# Minibinder variants against a SiaC family protein

The target is a SiaC family regulatory phosphoprotein domain-containing protein from Bacteroidota.

Target sequence: MELISLESTKKTPNVLLDPSGKIRIGGRSIPEDASKFYDNILNWVLDYCHTPSDSTIVDIELEYFNSGSAKFVMQILRELSELLTEGKDLKVNWYYEEGDDDILERGEYYSSILDLEINFIETD

Starting binder sequence: MSFDEFWAEALRIAEELGGPEQRKILIDFFRALFFSDEDPDDEEVMLKALEVLAESIKAGESFADRWRRRRQ

Backbone model:
């Protein structure tokens, strides 16, 4: 599988898709067409889950994201959560700034919606 | 409508329920919306979803059931 690394733009996040089991999405995610940006990322994740590493770490470091991005991020996490049912190790880290209760609450809702344990990490 | 405004409005609409009931309804709302075929970047979809959320709360009906029927 190919390692994919995307640099951020004004409207799209930085993304790391590493077949060794490292996935990162960070920054601002407000693409006008979320499917055009996220379809390849979701497809990569689907392919990764066919022959995954024994351990997968996901870092979600989003400062802002629109509703379309929110849907794709949730879909990505849902697909990765299947790794746990296959006996693989999965660690999802959700970063939020101190005092940003809105970002934290969104992550808590994602954890409940997906029935998925998420590690919440406060940053300064 | 920004996503922040959409999220905040959904919270406000369910605020009257309070506590655990509010949280359960919002989880059901977001789950139904985010796993639907609708485009959540479409402002019309966002506004309609908020309207249906308010209606489902008043009717004592699940958001998912009402949302599905309004599309048909």
């Amino acid at each position: 599988m190919e390692l994919i690394s995307l640099e951020s733009t004004k409207k799209t996040p930085n993304v790391l898709l590493d077949p060794s089991g490292k996935i990162r999405i960070g920054g601002r995610s407000i693409p006008e067409d979320a499917s055009k940006f996220y379809d390849n990322i979701l497809n990569w994740v689907l392919d990764y889950c066919h022959t995954p590493s024994d351990s997968t770490i996901v870092d979600i470091e989003l400062e802002y994201f629109n509703s379309g991005s929110a849907k794709f991020v949730m879909q990505i996490l849902r697909e990765l959560s299947e790794l746990l049912t296959e006996g693989k190790d999965l660690k999802v880290n959700w970063y939020y700034e101190e005092g940003d209760d809105d970002i934290l609450e969104r992550g808590e809702y994602y954890s409940s919606i997906l029935d998925l344990e998420i590690n919440f990490i406060e940053t300064d | 409508m920004s996503f922040d405004e959409f999220w905040a409005e959904a919270l406000r609409i369910a605020e009257e329920l309070g506590g655990p009931e509010q949280r359960k309804i919002l989880i059901d709302f977001f789950r139904a919306l985010f796993f639907s075929d609708e485009d959540p970047d479409d402002e019309e979809v966002m506004l309609k979803a908020l309207e249906v959320l308010a209606e489902s709360i008043k009717a004592g009906e699940s958001f998912a059931d009402r949302w599905r029927r309004r599309r048909q």

All structures and binding outcomes here come from computational prediction of the interface, not from measurement.

## Binder helix 2 and the adjoining loop

The first design changes binder Arg31 to Glu in helix 2, and it far outperforms the starting design in silico. The arginine hydrogen bonds to the backbone of target Ser112 and Ile113 and rests against Ile113. Glutamate keeps the packing but trades those bonds for a salt bridge with target Arg78, while binder Phe34 and Phe35 gain contacts with target Gln75. An acid plausibly suits the neighborhood of Arg78 better than another positive charge does. This design becomes the running best.

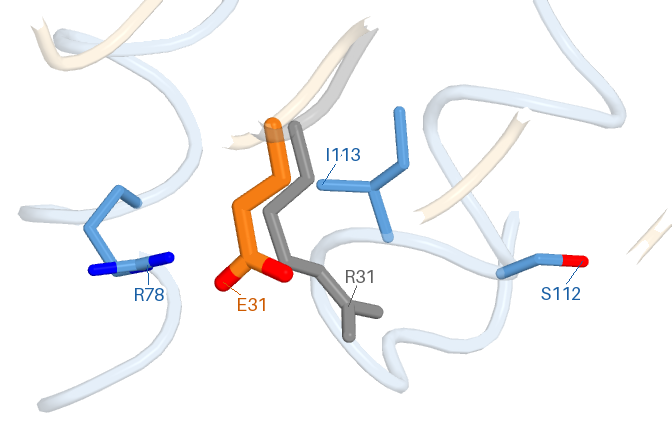
Arg31 to Glu, with the old side chain in gray, the new one in orange, and target Arg78, Ser112 and Ile113 in blue. These views use one predicted model apiece and draw its polar contacts as dashes; the text counts only contacts that most of the models share.

In the binder loop, Pro40 to Tyr is predicted to be deleterious. Tyrosine lies against target Ser67 and Lys71 as proline does, but the backbone hydrogen bond to Ser67 disappears. So do more distant contacts, including the salt bridge made by binder Glu31, which suggests that replacing the rigid proline shifts how the binder sits. Proline stays.

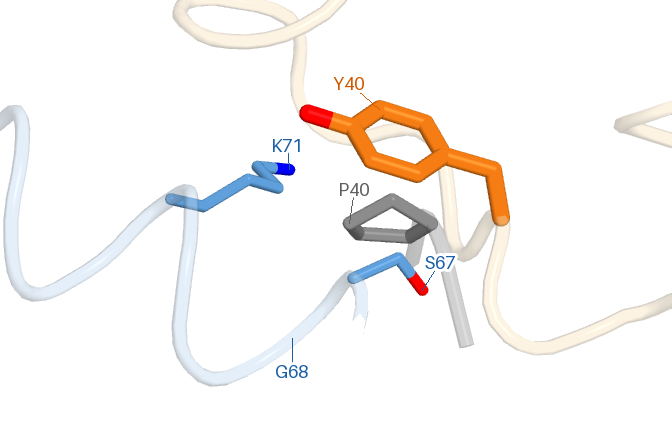
Pro40 to Tyr, shown with target Ser67, Gly68 and Lys71.

Leu26 to Val, in binder helix 2, is predicted to be neutral. Either side chain meets target Tyr109, so a shorter aliphatic group appears adequate. Binder Arg23 gains contact with that tyrosine, while the Glu31 salt bridge and a hydrogen bond from binder Trp7 to target Glu105 drop out at no evident net cost. The running best keeps leucine.

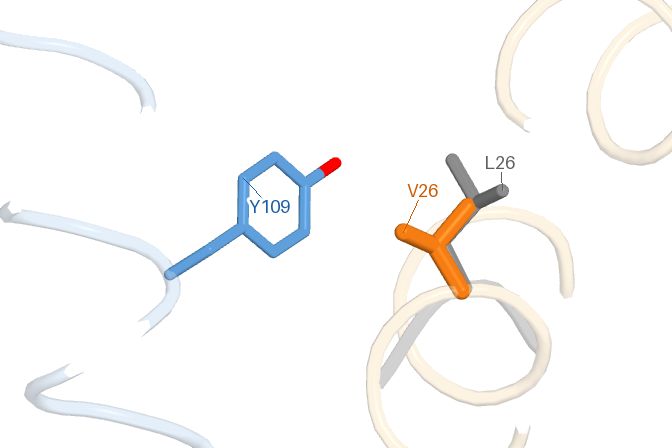
Leu26 to Val, beside target Tyr109.

A design carrying Phe34 to Leu, also in helix 2, underperforms the running best by a wide margin in silico. The phenylalanine nestles against target Ala70, Lys71 and Met74, and its backbone hydrogen bonds to target Gln75. Leucine only grazes target Lys71, Met74 and Tyr110. Hydrophobicity alone seems insufficient without the reach and broad face of the ring, and the change is dropped.

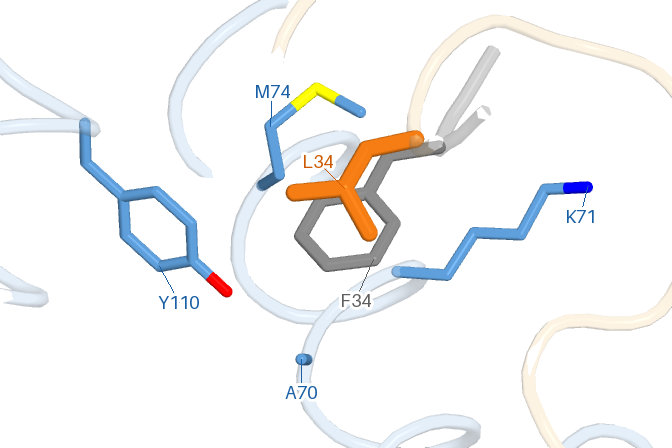
Phe34 to Leu, with target Ala70, Lys71, Met74 and Tyr110.

## Binder helix 1

Changing binder Trp7 to Glu is predicted to be strongly deleterious. In the running best, the indole lies against target Arg106 and Tyr109 and hydrogen bonds to target Glu105. The variant cannot be placed reliably on the target, so its contacts are unknown. Glutamate removes a large packing surface and would bring negative charge toward Glu105, and either could account for the result. Tryptophan is retained.

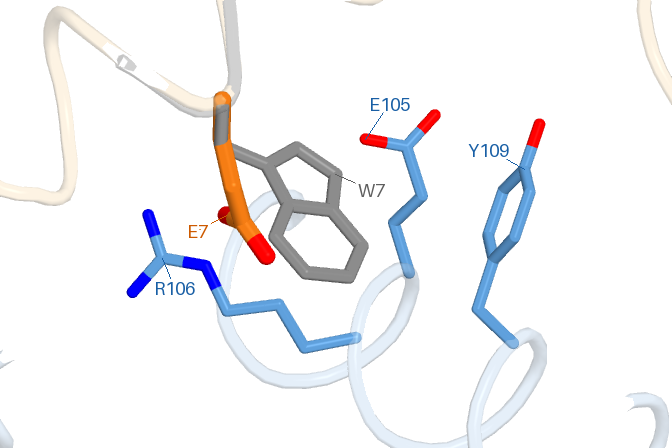
Trp7 to Glu, laid onto the earlier design's pose, with target Glu105, Arg106 and Tyr109.

With binder Phe3 to Ser, the design greatly underperforms in silico. The phenylalanine fits among target Phe65, Asn66, Ser67, Ala70 and Arg106, bridging separate stretches of the target chain. The prediction yields no trustworthy arrangement for the serine variant. A small polar side chain presumably leaves this site unfilled, and the running best is unchanged.

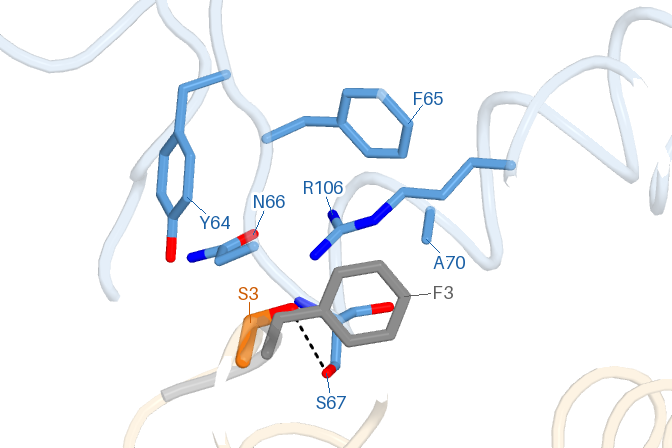
Phe3 to Ser, among target Tyr64, Phe65, Asn66, Ser67, Ala70 and Arg106.

Binder Leu11 to Arg is predicted to be strongly beneficial. Leucine makes only glancing contact with target Glu105 and Tyr109, whereas arginine forms a salt bridge with Glu105. Binder Arg23 also settles against Tyr109. The gain could come from the charge pair, or from placing a polar side chain where a hydrophobic one has little to cover. Arg11 joins Glu31 in the running best.

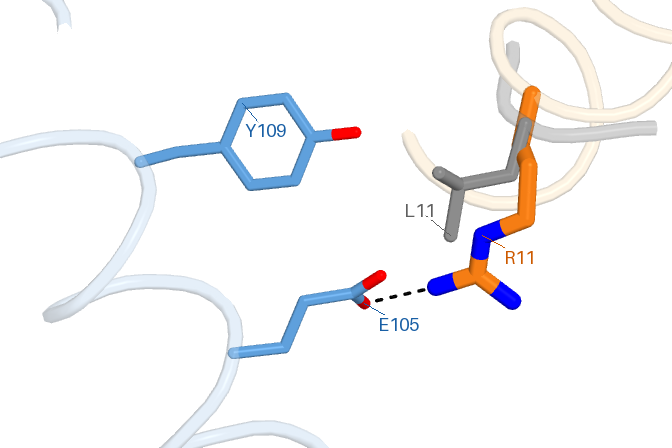
Leu11 to Arg, shown with target Glu105 and Tyr109.

Reversing that charge, Arg11 to Glu, is predicted to be neutral. The salt bridge gives way to a like-charge approach to target Glu105, and binder Trp7 loses its hydrogen bond to the same residue. The contacts therefore look poorer than the outcome. Since both charges serve about equally, the earlier gain more likely reflects replacing leucine with a long polar residue than the salt bridge itself. Arginine is carried forward.

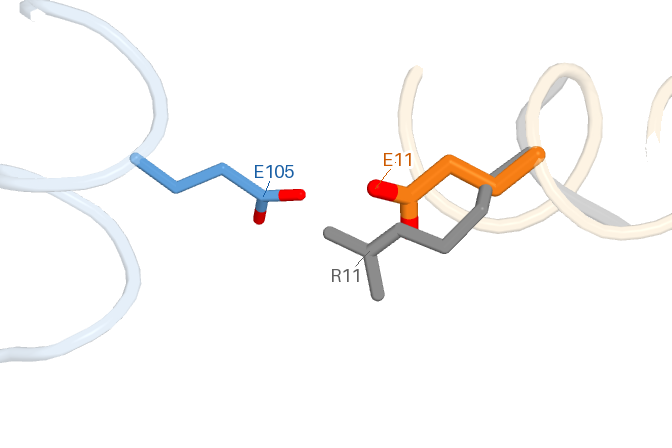
Arg11 to Glu, beside target Glu105.

## Ring side chains across the interface

The design with Phe30 to Trp in binder helix 2 outperforms the running best in silico. Both rings merely brush target Ile113, so direct contact does not explain the gain. Elsewhere, binder Trp7 adds packing against target Glu105, and binder Asp4 no longer sits close to the like-charged target Asp102. The larger ring may act indirectly by adjusting how helix 1 lies. Trp30 enters the running best alongside Arg11 and Glu31.

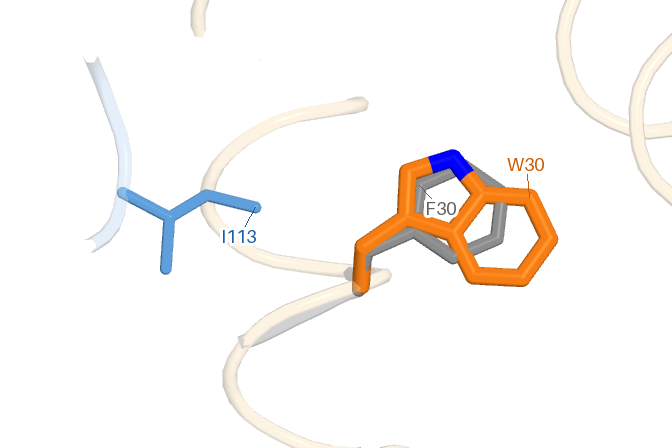
Phe30 to Trp, beside target Ile113.

Pro40 to Ala in the binder loop is predicted to be highly deleterious. In the current running best, proline sits against target Ser67, Gly68 and Lys71, while the alanine variant has no dependable modelled complex. Alanine offers less surface and frees a backbone that the proline ring restrains. Because the much larger tyrosine also fares poorly, loop shape is a likelier explanation than size alone. The change is not kept.

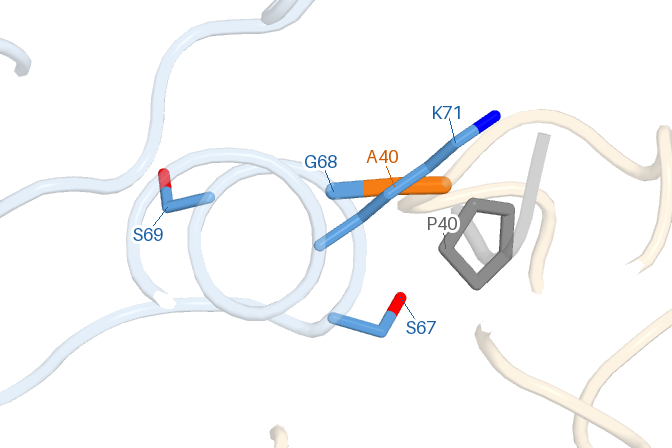
Pro40 to Ala, with target Ser67, Gly68, Ser69 and Lys71.

Changing Phe3 to Tyr in binder helix 1 gives a design that severely underperforms in silico. Only a hydroxyl is added to the ring that lies among target Phe65, Asn66, Ser67, Ala70 and Arg106, yet the binder's placement becomes uncertain. Together with the serine result, this suggests a snug site that needs a ring but cannot accommodate a polar tip. Phenylalanine remains.

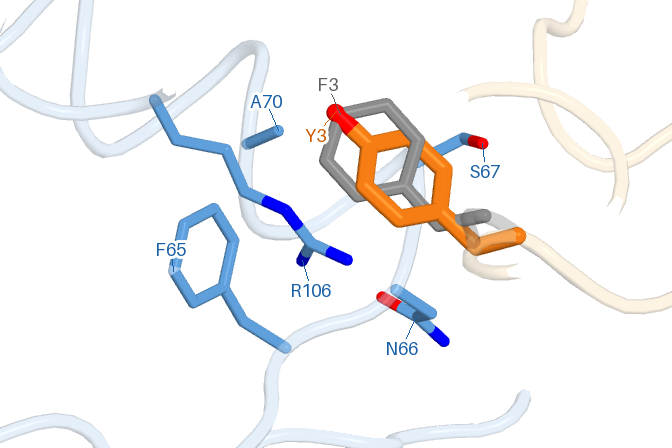
Phe3 to Tyr, among target Phe65, Asn66, Ser67, Ala70 and Arg106.

In binder helix 2, Phe35 to Leu is predicted to be deleterious. Phenylalanine spans target Met74, Gln75, Arg78 and Leu114, of which leucine reaches only Met74 and Arg78. Binder Asp4 also moves back toward target Asp102. The partly preserved packing may explain why the penalty is milder than for the same change at binder position 34. The running best keeps Phe35.

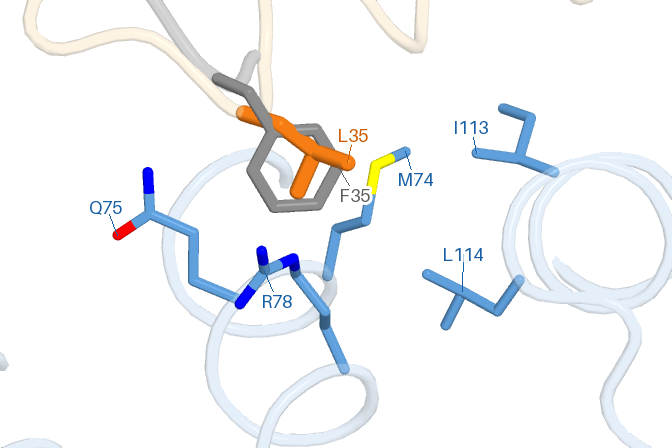
Phe35 to Leu, with target Met74, Gln75, Arg78, Ile113 and Leu114.

## The binder's loop and acidic side chains

A design with Glu38 to Trp in the loop greatly underperforms in silico. The backbone hydrogen bond to target Lys71 survives, and the indole adds packing on that lysine. Other contacts appear as well, but binder Ile27 loses target Ile113, and binder Phe34 loses its backbone bond to target Gln75. These mixed shifts give no clear cause, although removing an acid near a lysine may contribute. Glutamate stays.

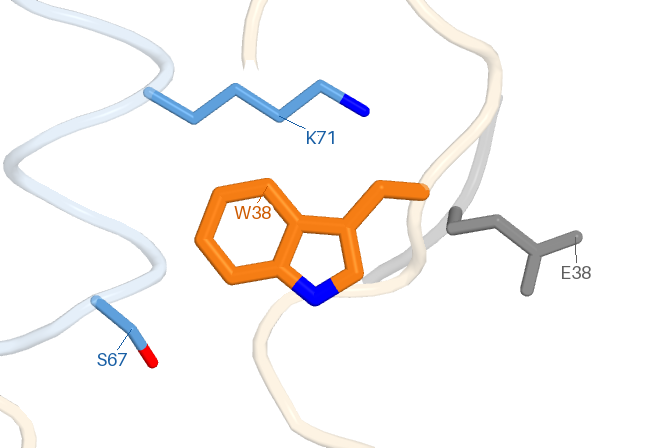
Glu38 to Trp, shown with target Ser67 and Lys71.

Asp4 to Ser, in binder helix 1, is predicted to be strongly deleterious. The salt bridge with target Arg106 becomes a hydrogen bond from an uncharged side chain. The loop gains backbone bonds to target Ser67, but binder Phe34 and Phe35 lose their contacts with target Gln75, and Phe35 also leaves target Leu114. The charge pair probably helps position the binder as a whole, and aspartate is retained.

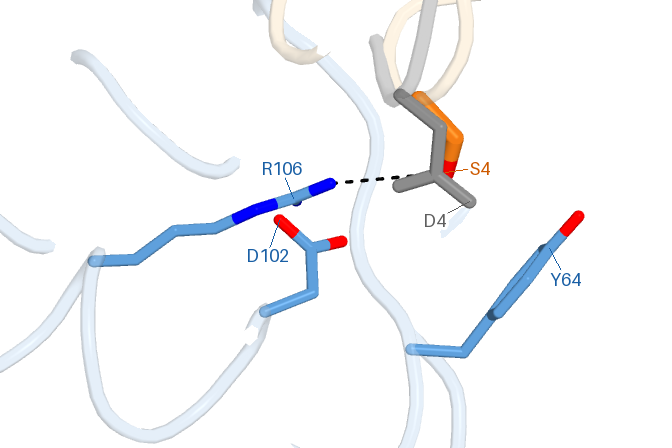
Asp4 to Ser, with target Tyr64, Asp102 and Arg106.

With Ser36 to Val in the binder loop, the design underperforms by a large margin in silico. Serine contacts the target only through a backbone hydrogen bond to Lys71, and no reliable binding geometry emerges for valine. The contacts leave the role of the side chain unexplained. One possibility is that a beta-branched residue disfavors the backbone conformation needed just after helix 2. The change is set aside.

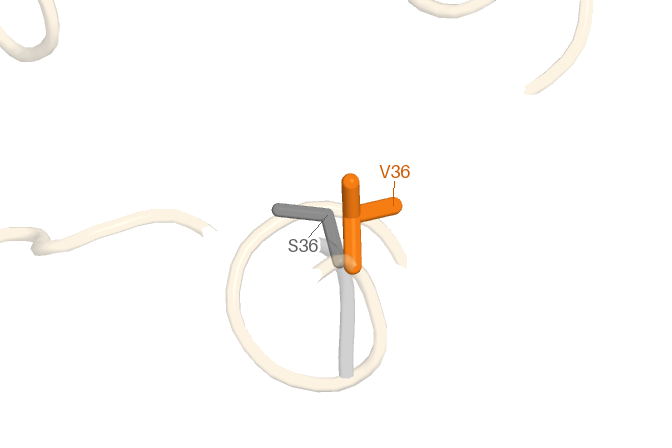
Ser36 to Val, laid onto the earlier design's pose, with no target residue near enough to be drawn.

Binder Pro40 to Leu is predicted to be highly deleterious. Leucine still touches target Ser67 and Lys71 and adds a backbone hydrogen bond to Ser67, but it loses target Gly68. Next door, binder Asp41 gives up its contacts with target Asn66 and its bond to the Ser67 backbone. Small, aliphatic and aromatic replacements all fall short, consistent with proline setting the shape of the loop. It remains in the running best.

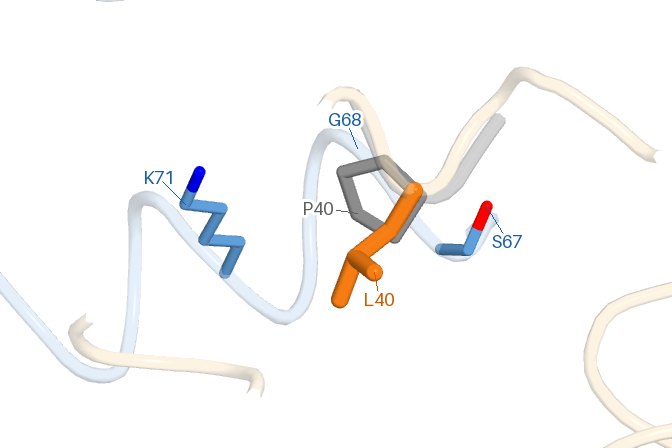
Pro40 to Leu, shown with target Ser67, Gly68 and Lys71.

Changing Asp41 to Glu in the binder loop produces a design that heavily underperforms in silico. Aspartate tucks against target Asn66 and Ser67, hydrogen bonding to Asn66 and to the backbone of Ser67 and Gly68 at the start of a target helix. This resembles helix capping, in which a carboxylate accepts bonds from exposed backbone amides. The variant's position on the target is unresolved, but the extra methylene probably spoils that geometry despite the conserved charge. Aspartate is kept.

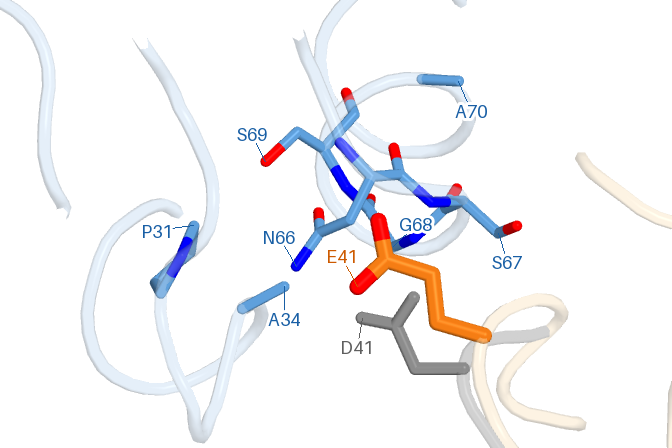
Asp41 to Glu, laid onto the earlier design's pose, with target residues including Asn66, Ser67 and Gly68.

Glu31 to Val in binder helix 2 is predicted to be strongly deleterious. Both residues lean on target Ile113, but with valine, binder Ile27 loses target Ser112 and binder Phe35 loses target Leu114. The salt bridge from Glu31 to target Arg78 is already absent from the model of the running best, so its loss cannot be assumed to be the cause. Glutamate may still offer longer-range attraction, and valine is generally less favorable in a helix. Glu31 stays.

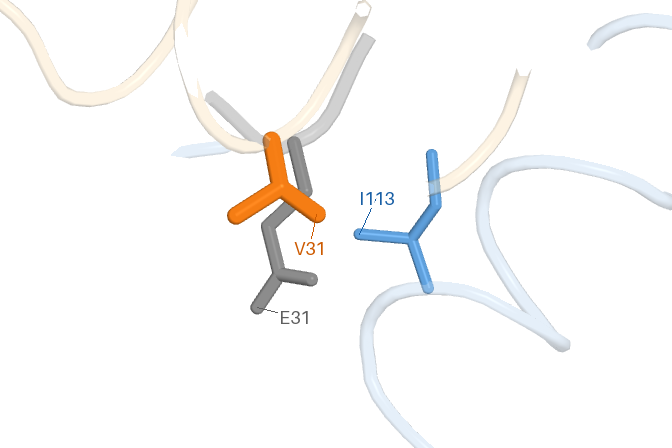
Glu31 to Val, beside target Ile113.

## The interface as a whole

The best design overall combines Arg31 to Glu, Leu11 to Arg and Phe30 to Trp. It far outperforms the starting design in silico, and its interface is predicted with confidence.

Final binder sequence: MSFDEFWAEARRIAEELGGPEQRKILIDFWEALFFSDEDPDDEEVMLKALEVLAESIKAGESFADRWRRRRQ

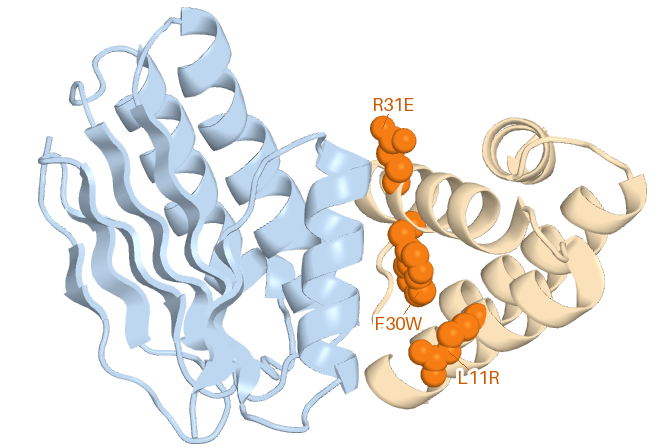
The final complex, with the target in pale blue, the binder in pale orange and the side chains that differ from the start as orange spheres.

The predictions favor a binder that covers this target with aromatic side chains. Binder Phe3 fills the site between target Phe65, Ala70 and Arg106, binder Trp7 lies across target Arg106 and Tyr109, and binder Phe34 and Phe35 cover the helix around target Met74. The smaller replacements tried at these positions are all disfavored, as is a hydroxyl on the ring at position 3. Tryptophan is preferred to phenylalanine at binder position 30 despite little direct contact, while position 26 accepts leucine or valine.

Around these rings, the predictions favor aspartate at binder position 4 to pair with target Arg106, and glutamate over arginine or valine at binder position 31, near target Arg78. Binder position 11 appears to suit a long polar residue of either charge. The binder loop, which meets the target from Asn66 to Lys71, does best with serine at 36, glutamate at 38, proline at 40 and the short acid aspartate at 41. Adding bulk or branching there, replacing the proline or lengthening the aspartate is predicted to weaken binding, even where new contacts form.